Target, universal stress protein: MDKTITLYHHILVPLDGSDLAETALATAFQLAEGTGSQVTLLRVVEPLPVTIQPASYHKLTEMAEREAVEYVEALREKLPETAVTTEVKLLRGDAAETILYYADLNDVDLIVMTSHGRSGISRWYHGSVTESVLRGATCATLVLRQQPVTVPEPVLAA

Starting minibinder: QNLYGILVQRFKLKTPSGEEVDLIVEMDISGFEVTKLEELPDGSYVEFIWKNGMLTATIPEPQ

This is the structural model for those sequences.
């Protein structure tokens, strides 16, 4: 007898503050509504390069962290109130390692992220973070291409 | 043209013969229904369907 399963209970959307990364949100919320999943939006702030002069490093780090806090607070304010349970998180660390660690620790079963518009199997190299997540994730990962035209309905629901 | 993506899904399952299998399934996603069949070592199949924003898998039951 065959067994049919459908599933995502916890969807993770990694964000880096760019408009590109945010294009994954519509797809993630549509998937969550269809499955009753919760959604976590995860902003990761990476450490500055060690080649930055020590006198500047502390100040630039504080500026990057403050910008990230402001971004997360603005994002929370613009999220619609929906039946989809949604959380917004801010963490520090290497982007790919932090995403993978969070996903494992919090029982994330789908990561949804957007990369530059490439296709084909060799596309493991859509970007260094995307490549690392795809290589290291034990859960499902959906990598989207940004389209030139905004899709009013979530593409994955069509 | 609709949104385009790559879904990588990972499964651990048992075949009807009882063999444990780790699968990695890659699906090119469009705005349309997409179906993919994966043959298991014992000659049975897993059917993956992406439709309406949902992934379903039909997995053979172990004996």
């Amino acid at each position: 007898m065959d067994k049919t399963i459908t599933l995502y209970h916890h969807i993770l959307v990694p964000l880096d503050g760019s408009d590109l990364a945010e294009t994954a949100l519509a797809t993630a919320f549509q998937l969550a509504e269809g499955t009753g999943s919760q959604v976590t939006l995860l902003r990761v702030v990476e450490p500055l390069p060690v080649t930055i002069q020590p006198a500047s490093y502390h100040k630039l780090t504080e500026m990057a962290e403050r910008e990230a806090v402001e971004y997360v607070e603005a994002l929370r304010e613009k999220l619609p109130e929906t039946a989809v349970t949604t959380e917004v998180k801010l963490l520090r660390g290497d982007a790919a390692e932090t995403i993978l660690y969070y996903a494992d620790l919090n029982d994330v079963d789908l990561i949804v992220m957007t990369s530059h518009g490439r296709s084909g199997i060799s596309r493991w190299y859509h970007g260094s973070v995307t490549e690392s997540v795809l290589r290291g994730a034990t859960c499902a990962t959906l990598v989207l291409r940004q389209q030139p035209v905004t899709v009013p309905e979530p593409v994955l629901a069509a | 043209q609709n949104l385009y993506g790559i879904l990588v899904q990972r499964f651990k399952l048992k075949t009807p013969s009882g063999e444990e299998v780790d699968l990695i399934v890659e699906m090119d996603i469009s705005g349309f229904e997409v179906t993919k069949l994966e043959e298991l070592p014992d000659g049975s199949y897993v059917e993956f369907i992406w439709k309406n924003g949902m992934l379903t898998a039909t997995i053979p039951e172990p004996q």

All structures and binding outcomes here were computed by a model, not measured.

## Trial 1: K51Q/A57P

The binder with K51Q/A57P was predicted to underperform the starting design, which was kept. Binder Lys51 had made no steady target contact, while Ala57 in strand 5 had grazed target Lys3 and Thr4. The variant could not be placed reliably. Proline lacks a backbone NH and may have disrupted strand pairing, but its effect was not isolated.

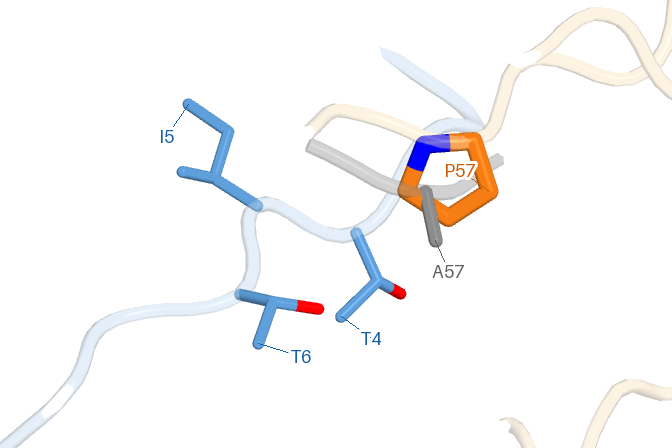
A57P near target Thr4, Ile5 and Thr6, with the old side chain gray, the new one orange and target residues blue. These views use one predicted model apiece and draw its polar contacts as dashes; only those that persist from model to model count as bonds in the text.

## Trial 2: E26K/I29K

Versus the starting design, E26K/I29K was predicted to bind far worse and was dropped. Binder Glu26 had lacked a steady target contact, and loop residue Ile29 had brushed target Leu142. No dependable complex emerged, though a charged lysine would plausibly suit that nonpolar neighbor poorly.

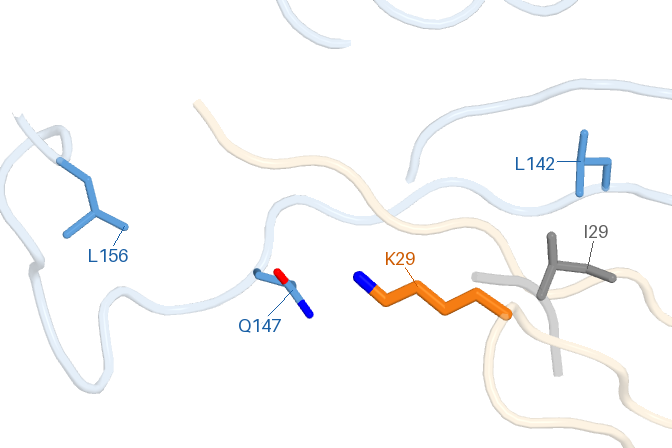
I29K with target Leu142, Gln147 and Leu156.

## Trial 3: L55T/P60Y

For L55T/P60Y, the predicted outcome was a gain of affinity over the start, making it the best design so far. Binder Leu55 had only skimmed target Ile5 and Thr6, whereas Thr55 paired its backbone with Thr6 and hydrogen-bonded to target Tyr8. Binder Tyr60 rested against target Met1, where Pro60 had made no steady contact. Threonine favors strands and offers a hydroxyl, and tyrosine adds packing surface, so either change could have helped.

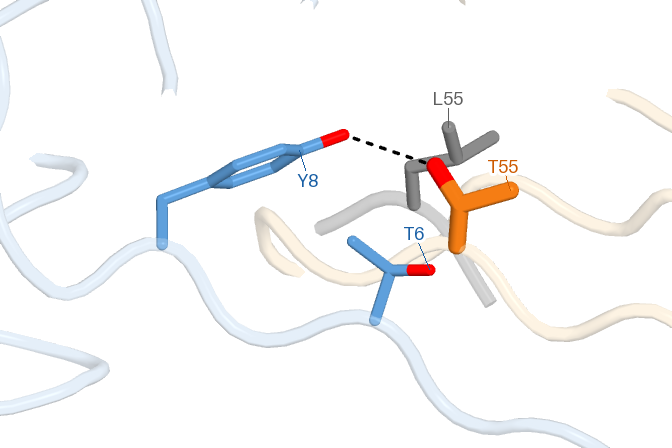
L55T with target Thr6 and Tyr8.

## Trial 4: F11H/W50M/T58N

With F11H/W50M/T58N, predicted affinity fell far below that of the best design so far. Binder Trp50 in strand 4 had packed against target Tyr8 and Leu31, binder Thr58 against target Met1, and binder Phe11 had grazed target Thr6. The variant had no reliable pose. Losing the broad tryptophan ring was one possible cause.

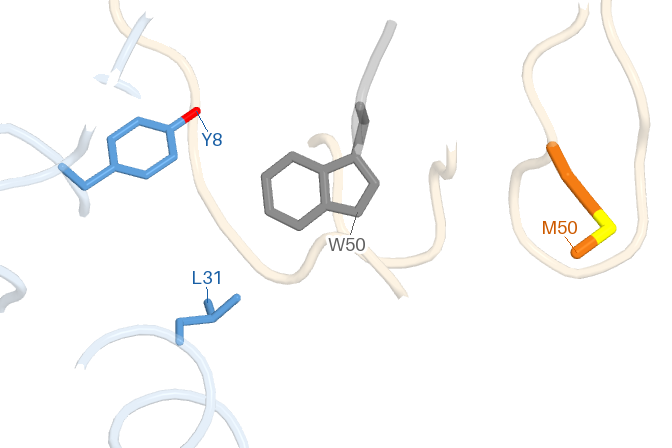
W50M laid onto the earlier design's pose, with target Tyr8 and Leu31.

## Trial 5: N2H/L3F

The computed binding call for N2H/L3F was a gain, and it became the best design so far. Binder Leu3 in strand 1 had contacted target Thr27; Phe3 kept that contact and also reached target Leu31. Binder Ile6 gained packing against target Trp124. Neither Asn2 nor His2 of the binder steadily touched the target, which suggested that the larger nonpolar ring mattered more, although it was not tested alone.

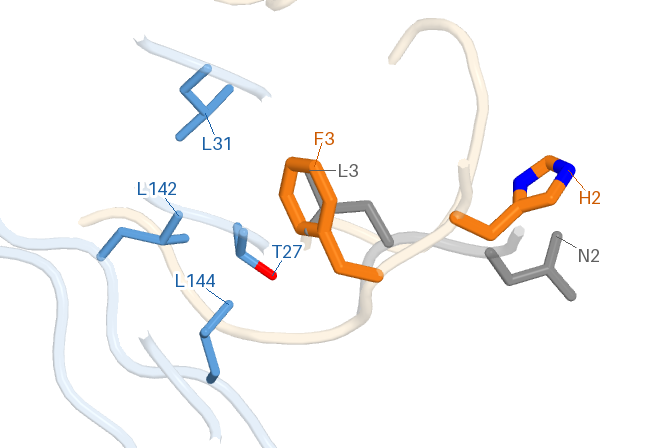
N2H/L3F with target Thr27, Leu31, Leu142 and Leu144.

## Trial 6: Y4E/I59V

The Y4E/I59V variant was predicted to bind about as tightly as the best design so far and was not adopted. Binder Glu4 lost the tyrosine's packing against target Gln147 but kept the backbone pairing with target Arg145. Binder Val59 likewise stayed paired with target Asp2, and binder Met54 gained contact with target Ile5. Both changed positions bonded through their backbones, which may explain the tolerance.

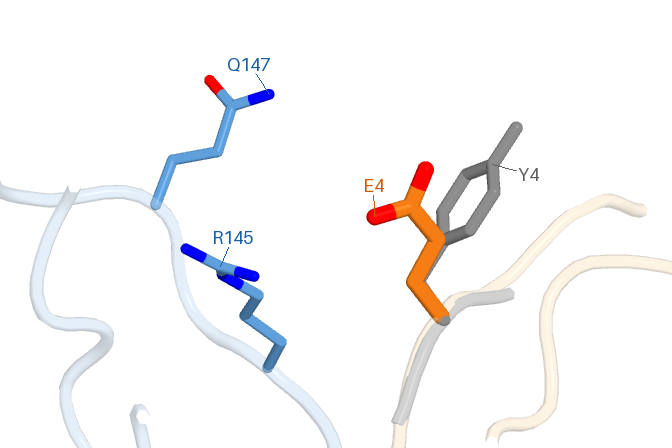
Y4E with target Arg145 and Gln147.

## Trial 7: I6W/L7P

The binder with I6W/L7P was predicted to fall far short of the best design so far. Binder Ile6 had paired with the backbone of target Val143 and packed against target Trp124 and Tyr125, while binder Leu7 had lain against target Leu142. No trustworthy pose remained. Proline may have broken the strand's pairing, and tryptophan may have been too bulky.

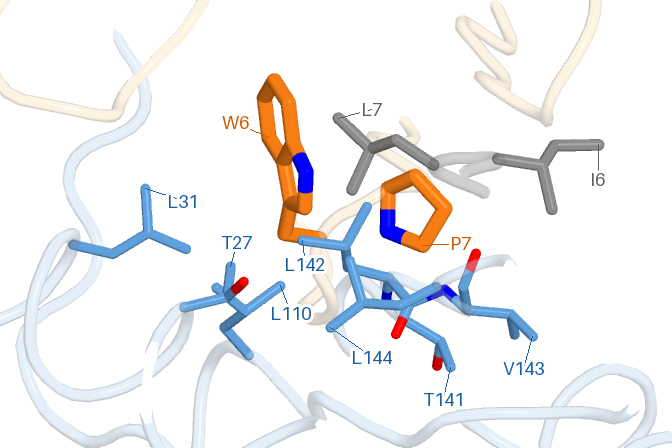
I6W/L7P laid onto the earlier design's pose, with target residues including Thr141, Leu142, Val143 and Leu144.

## Trial 8: Q1A/F3Y/L7E

Versus the best design so far, Q1A/F3Y/L7E bound far worse in the model. Binder Gln1 had had no steady partner, but Phe3 had packed against target Thr27 and Leu31, and binder Leu7 against target Leu142. The variant's placement was uncertain. Bringing a hydroxyl and a negative charge to these largely nonpolar contacts was a likely cost.

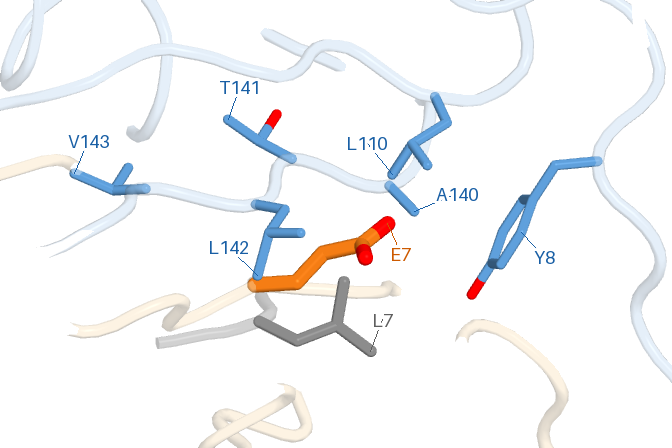
L7E laid onto the earlier design's pose, with target residues including Tyr8, Leu110 and Leu142.

## Trial 9: Y4H/V8L

For Y4H/V8L, the predicted outcome was a loss of affinity against the best design so far. Binder His4 and Leu8 kept the backbone bonds to target Arg145 and Thr141, respectively, but the earlier packing against target Gln147 and Leu134 disappeared. New contacts from binder Gln1 to target Gln30 and from binder Phe3 to target Leu142 apparently did not compensate. Compact, strand-favoring valine may have fitted position 8 better.

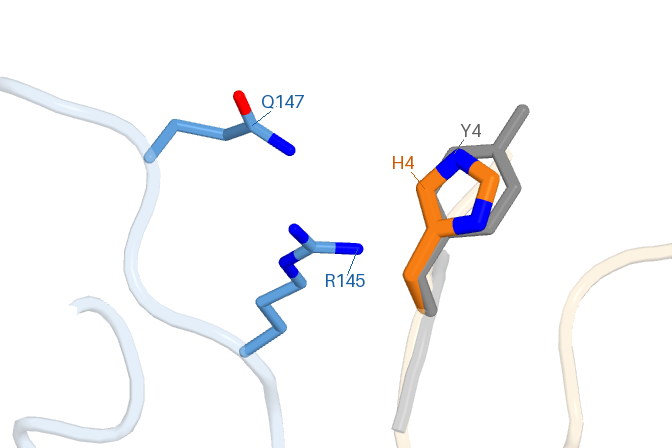
Y4H with target Arg145 and Gln147.

## Trial 10: I6V/Q9Y/R10F

With I6V/Q9Y/R10F, computed affinity was sharply down from the best design so far. Binder Gln9 had hydrogen-bonded to target Tyr8 and touched target Ala140, and binder Arg10 had bonded to the backbone of target Arg135 and Ala137. No reliable complex was found. Aromatic rings probably could not replace those polar bonds, and the shorter binder Val6 may have lost packing against target Trp124 and Tyr125.

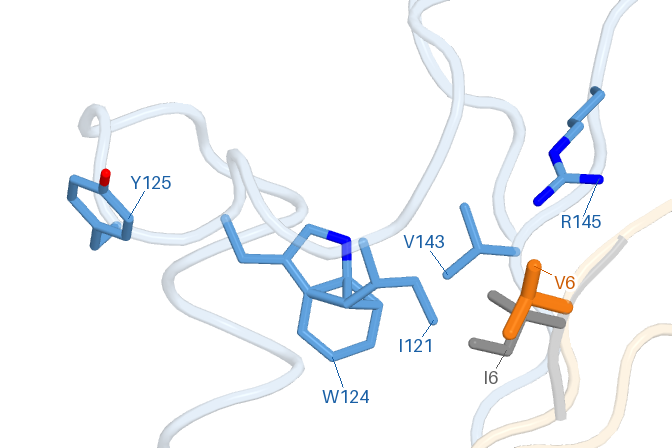
I6V with target Ile121, Trp124, Tyr125, Val143 and Arg145.

## Trial 11: G5W/T58W

The predicted binding call for G5W/T58W was a loss relative to the best design so far. Binder Gly5 had only grazed the target, whereas Trp5 packed against target Ala24, Thr27, Val112 and Leu142 through Leu144. Binder Trp58 kept contact with target Met1 and added Lys3. Binder Gln1 and His2 gained hydrogen bonds to target Gln146 and Gln147, while binder Phe3 left target Thr27. These mostly richer contacts did not explain the loss.

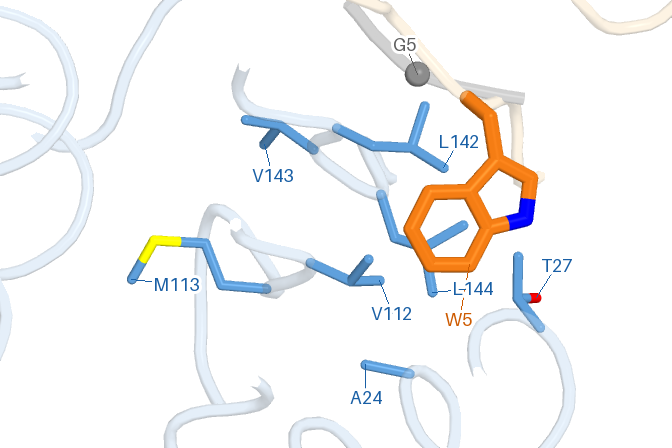
G5W with target residues including Ala24, Thr27, Val112, Leu142 and Leu144.

## Trial 12: Y4K/L7I/R10M

The Y4K/L7I/R10M variant was predicted to bind far less tightly than the best design so far. Binder Lys4 preserved the contacts with target Arg145 and Gln147, and binder Ile7 still met target Leu142. Binder Met10, however, lost arginine's hydrogen bonds to the backbone of target Arg135 and Ala137 and merely brushed target Thr138. Methionine's side chain cannot donate such bonds, making R10M the likeliest cause, though it was not isolated.

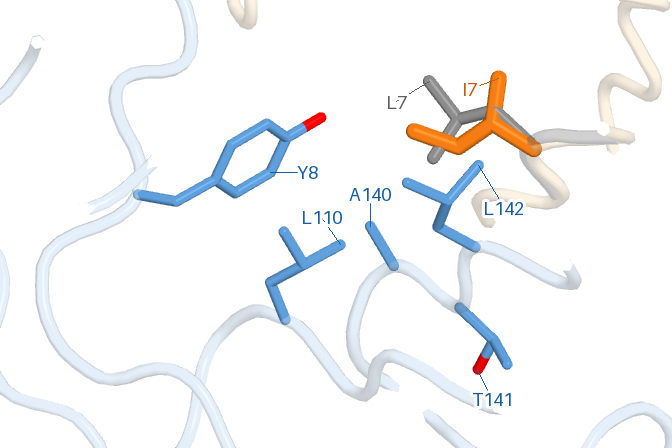
L7I with target Tyr8, Leu110, Ala140, Thr141 and Leu142.

## Trial 13: Y4R/G5L/G53K

The binder with Y4R/G5L/G53K was predicted to outbind the best design so far by a wide margin and replaced it. Both binder glycines had made only glancing contact. Now Leu5 packed against target Leu144, and binder loop residue Lys53 lay against target Leu31 while hydrogen-bonding to the backbone of target Gln30 and Glu33. Lysine plausibly suited this helix end, where carbonyls tend to be exposed.

Binder Arg4 kept the contacts with target Arg145 and Gln147, despite bringing like charges close. Binder His2 gained backbone pairing with target Gln147, binder Phe3 traded target Thr27 for Thr23 and Thr114, and binder Ile6 lost its packing against target Trp124. No single change could be credited.

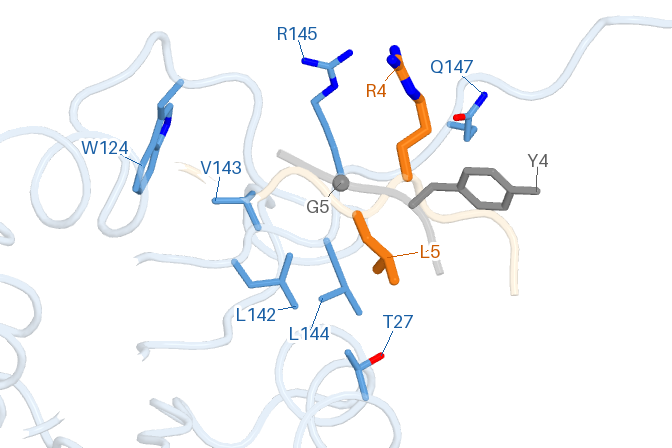
Y4R/G5L with target residues including Thr27, Leu144, Arg145 and Gln147.

## Trial 14: H2L/I59D

Versus the best design so far, H2L/I59D was expected to bind far worse. Binder His2 and Ile59 had paired with the backbones of target Gln147 and Asp2, respectively, and the variant could not be placed with confidence. Valine had been tolerated at position 59, so aspartate's weak strand preference or repulsion from target Asp2 may have contributed, as may the loss of histidine.

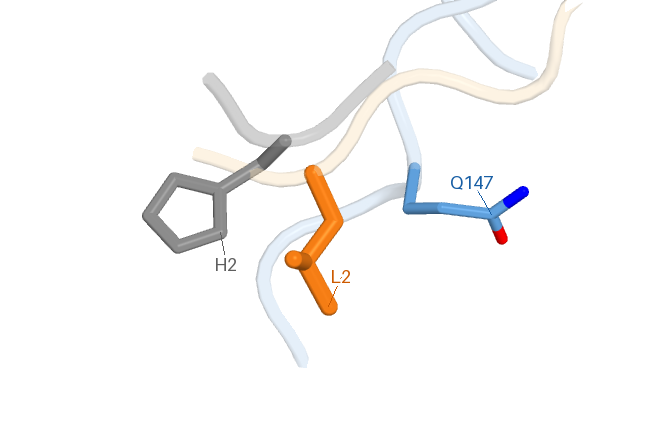
H2L with target Gln147.

## Trial 15: H2F/R10L/T55I

For H2F/R10L/T55I, the predicted outcome was a large loss of affinity against the best design so far. Binder His2 had paired with target Gln147, binder Arg10 had bonded to the backbone of target Leu134, Arg135 and Ala137, and binder Thr55 to target Thr6 and Tyr8. There was no dependable pose, but none of the new side chains could form hydrogen bonds, a plausible reason for the drop.

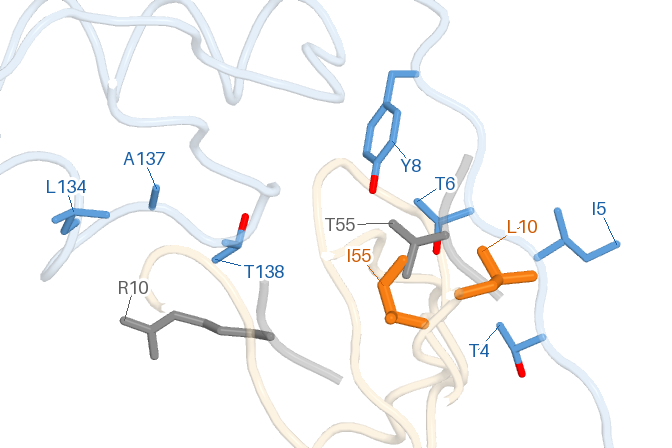
R10L/T55I laid onto the earlier design's pose, with target residues including Thr6, Tyr8, Leu134 and Ala137.

## Trial 16: Q9M/I59V

With Q9M/I59V, modelled affinity dropped steeply from the best design so far. Binder Gln9 had hydrogen-bonded to target Thr6 and Tyr8 and packed against Thr6 and Ala140, while binder Ile59 had paired with target Asp2. The variant's pose was unresolved. Since I59V had been tolerated alongside Y4E in an earlier design, losing the glutamine amide seemed the likelier cause.

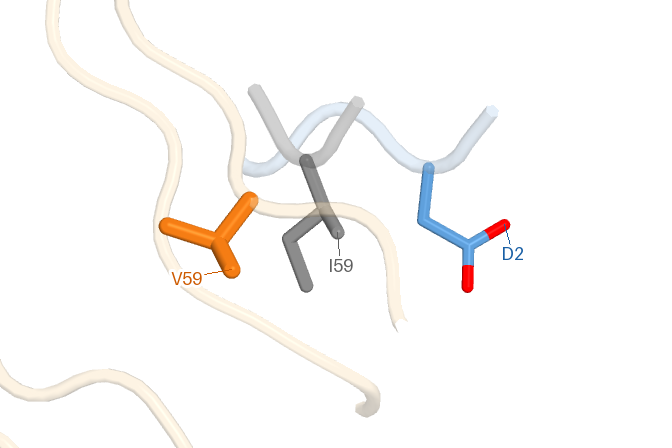
I59V laid onto the earlier design's pose, with target Asp2.

## Trial 17: T55Y/T58W

The computed binding call for T55Y/T58W was a large loss, leaving the best design so far unchanged. Binder Thr55 had bonded to target Thr6 and Tyr8, and binder Thr58 had rested against target Met1. No reliable placement was found. The weaker variant in trial 11 had held a pose with T58W, suggesting that tyrosine was too bulky for position 55, though both changes may have hurt.

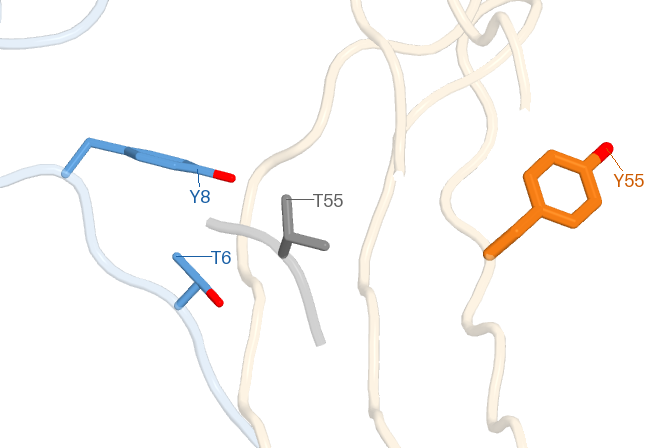
T55Y laid onto the earlier design's pose, with target Thr6 and Tyr8.

## Final design

The best design overall came from trial 13 and carried N2H/L3F/Y4R/G5L/G53K/L55T/P60Y. It had a confidently modelled interface and was predicted to bind far better than the start.

Final sequence: QHFRLILVQRFKLKTPSGEEVDLIVEMDISGFEVTKLEELPDGSYVEFIWKNKMTTATIYEPQ

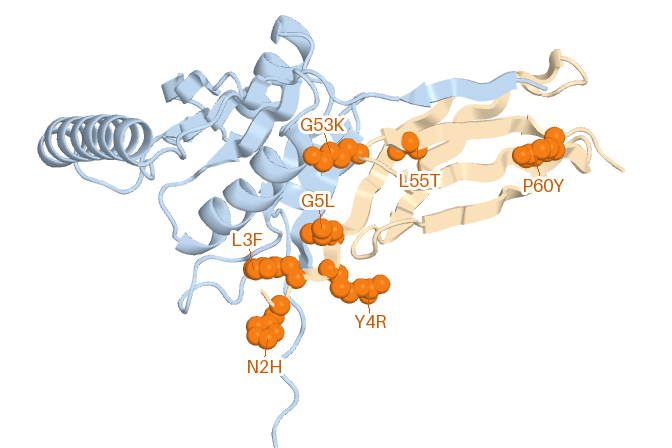
The whole final complex, with the target pale blue, the binder pale orange and side chains that differ from the start as orange spheres.

## What the predictions favored

The predictions favored a binder that paired backbones with both ends of the target's fold. Binder positions 2, 4, 6 and 8 ran along target Gln147, Arg145, Val143 and Thr141, while binder positions 55, 57 and 59 paired with target Thr6, Thr4 and Asp2.

Nonpolar side chains supplied most of the packing: binder Phe3 and the medium-sized Leu5 at target Leu144, binder Leu7 and Ile29 at target Leu142, and the compact binder Val8 at target Leu134. The binder's aromatic Trp50 covered target Tyr8 and Leu31, and its Tyr60 met target Met1. The favored polar residues on the binder were Gln9 and the small Thr55 beside target Tyr8, and the long donors Arg10 and Lys53, which reached target backbone near helix ends. Position 4 appeared to accept either charge.

The predictions argued against proline in the pairing strands, charges near target Leu142, aspartate at binder position 59, and nonpolar or aromatic replacements at 9, 10 and 55. Tryptophans at 5 and 58 also fared worse despite adding contacts. Every trial combined changes, so these preferences for individual positions remained inferences.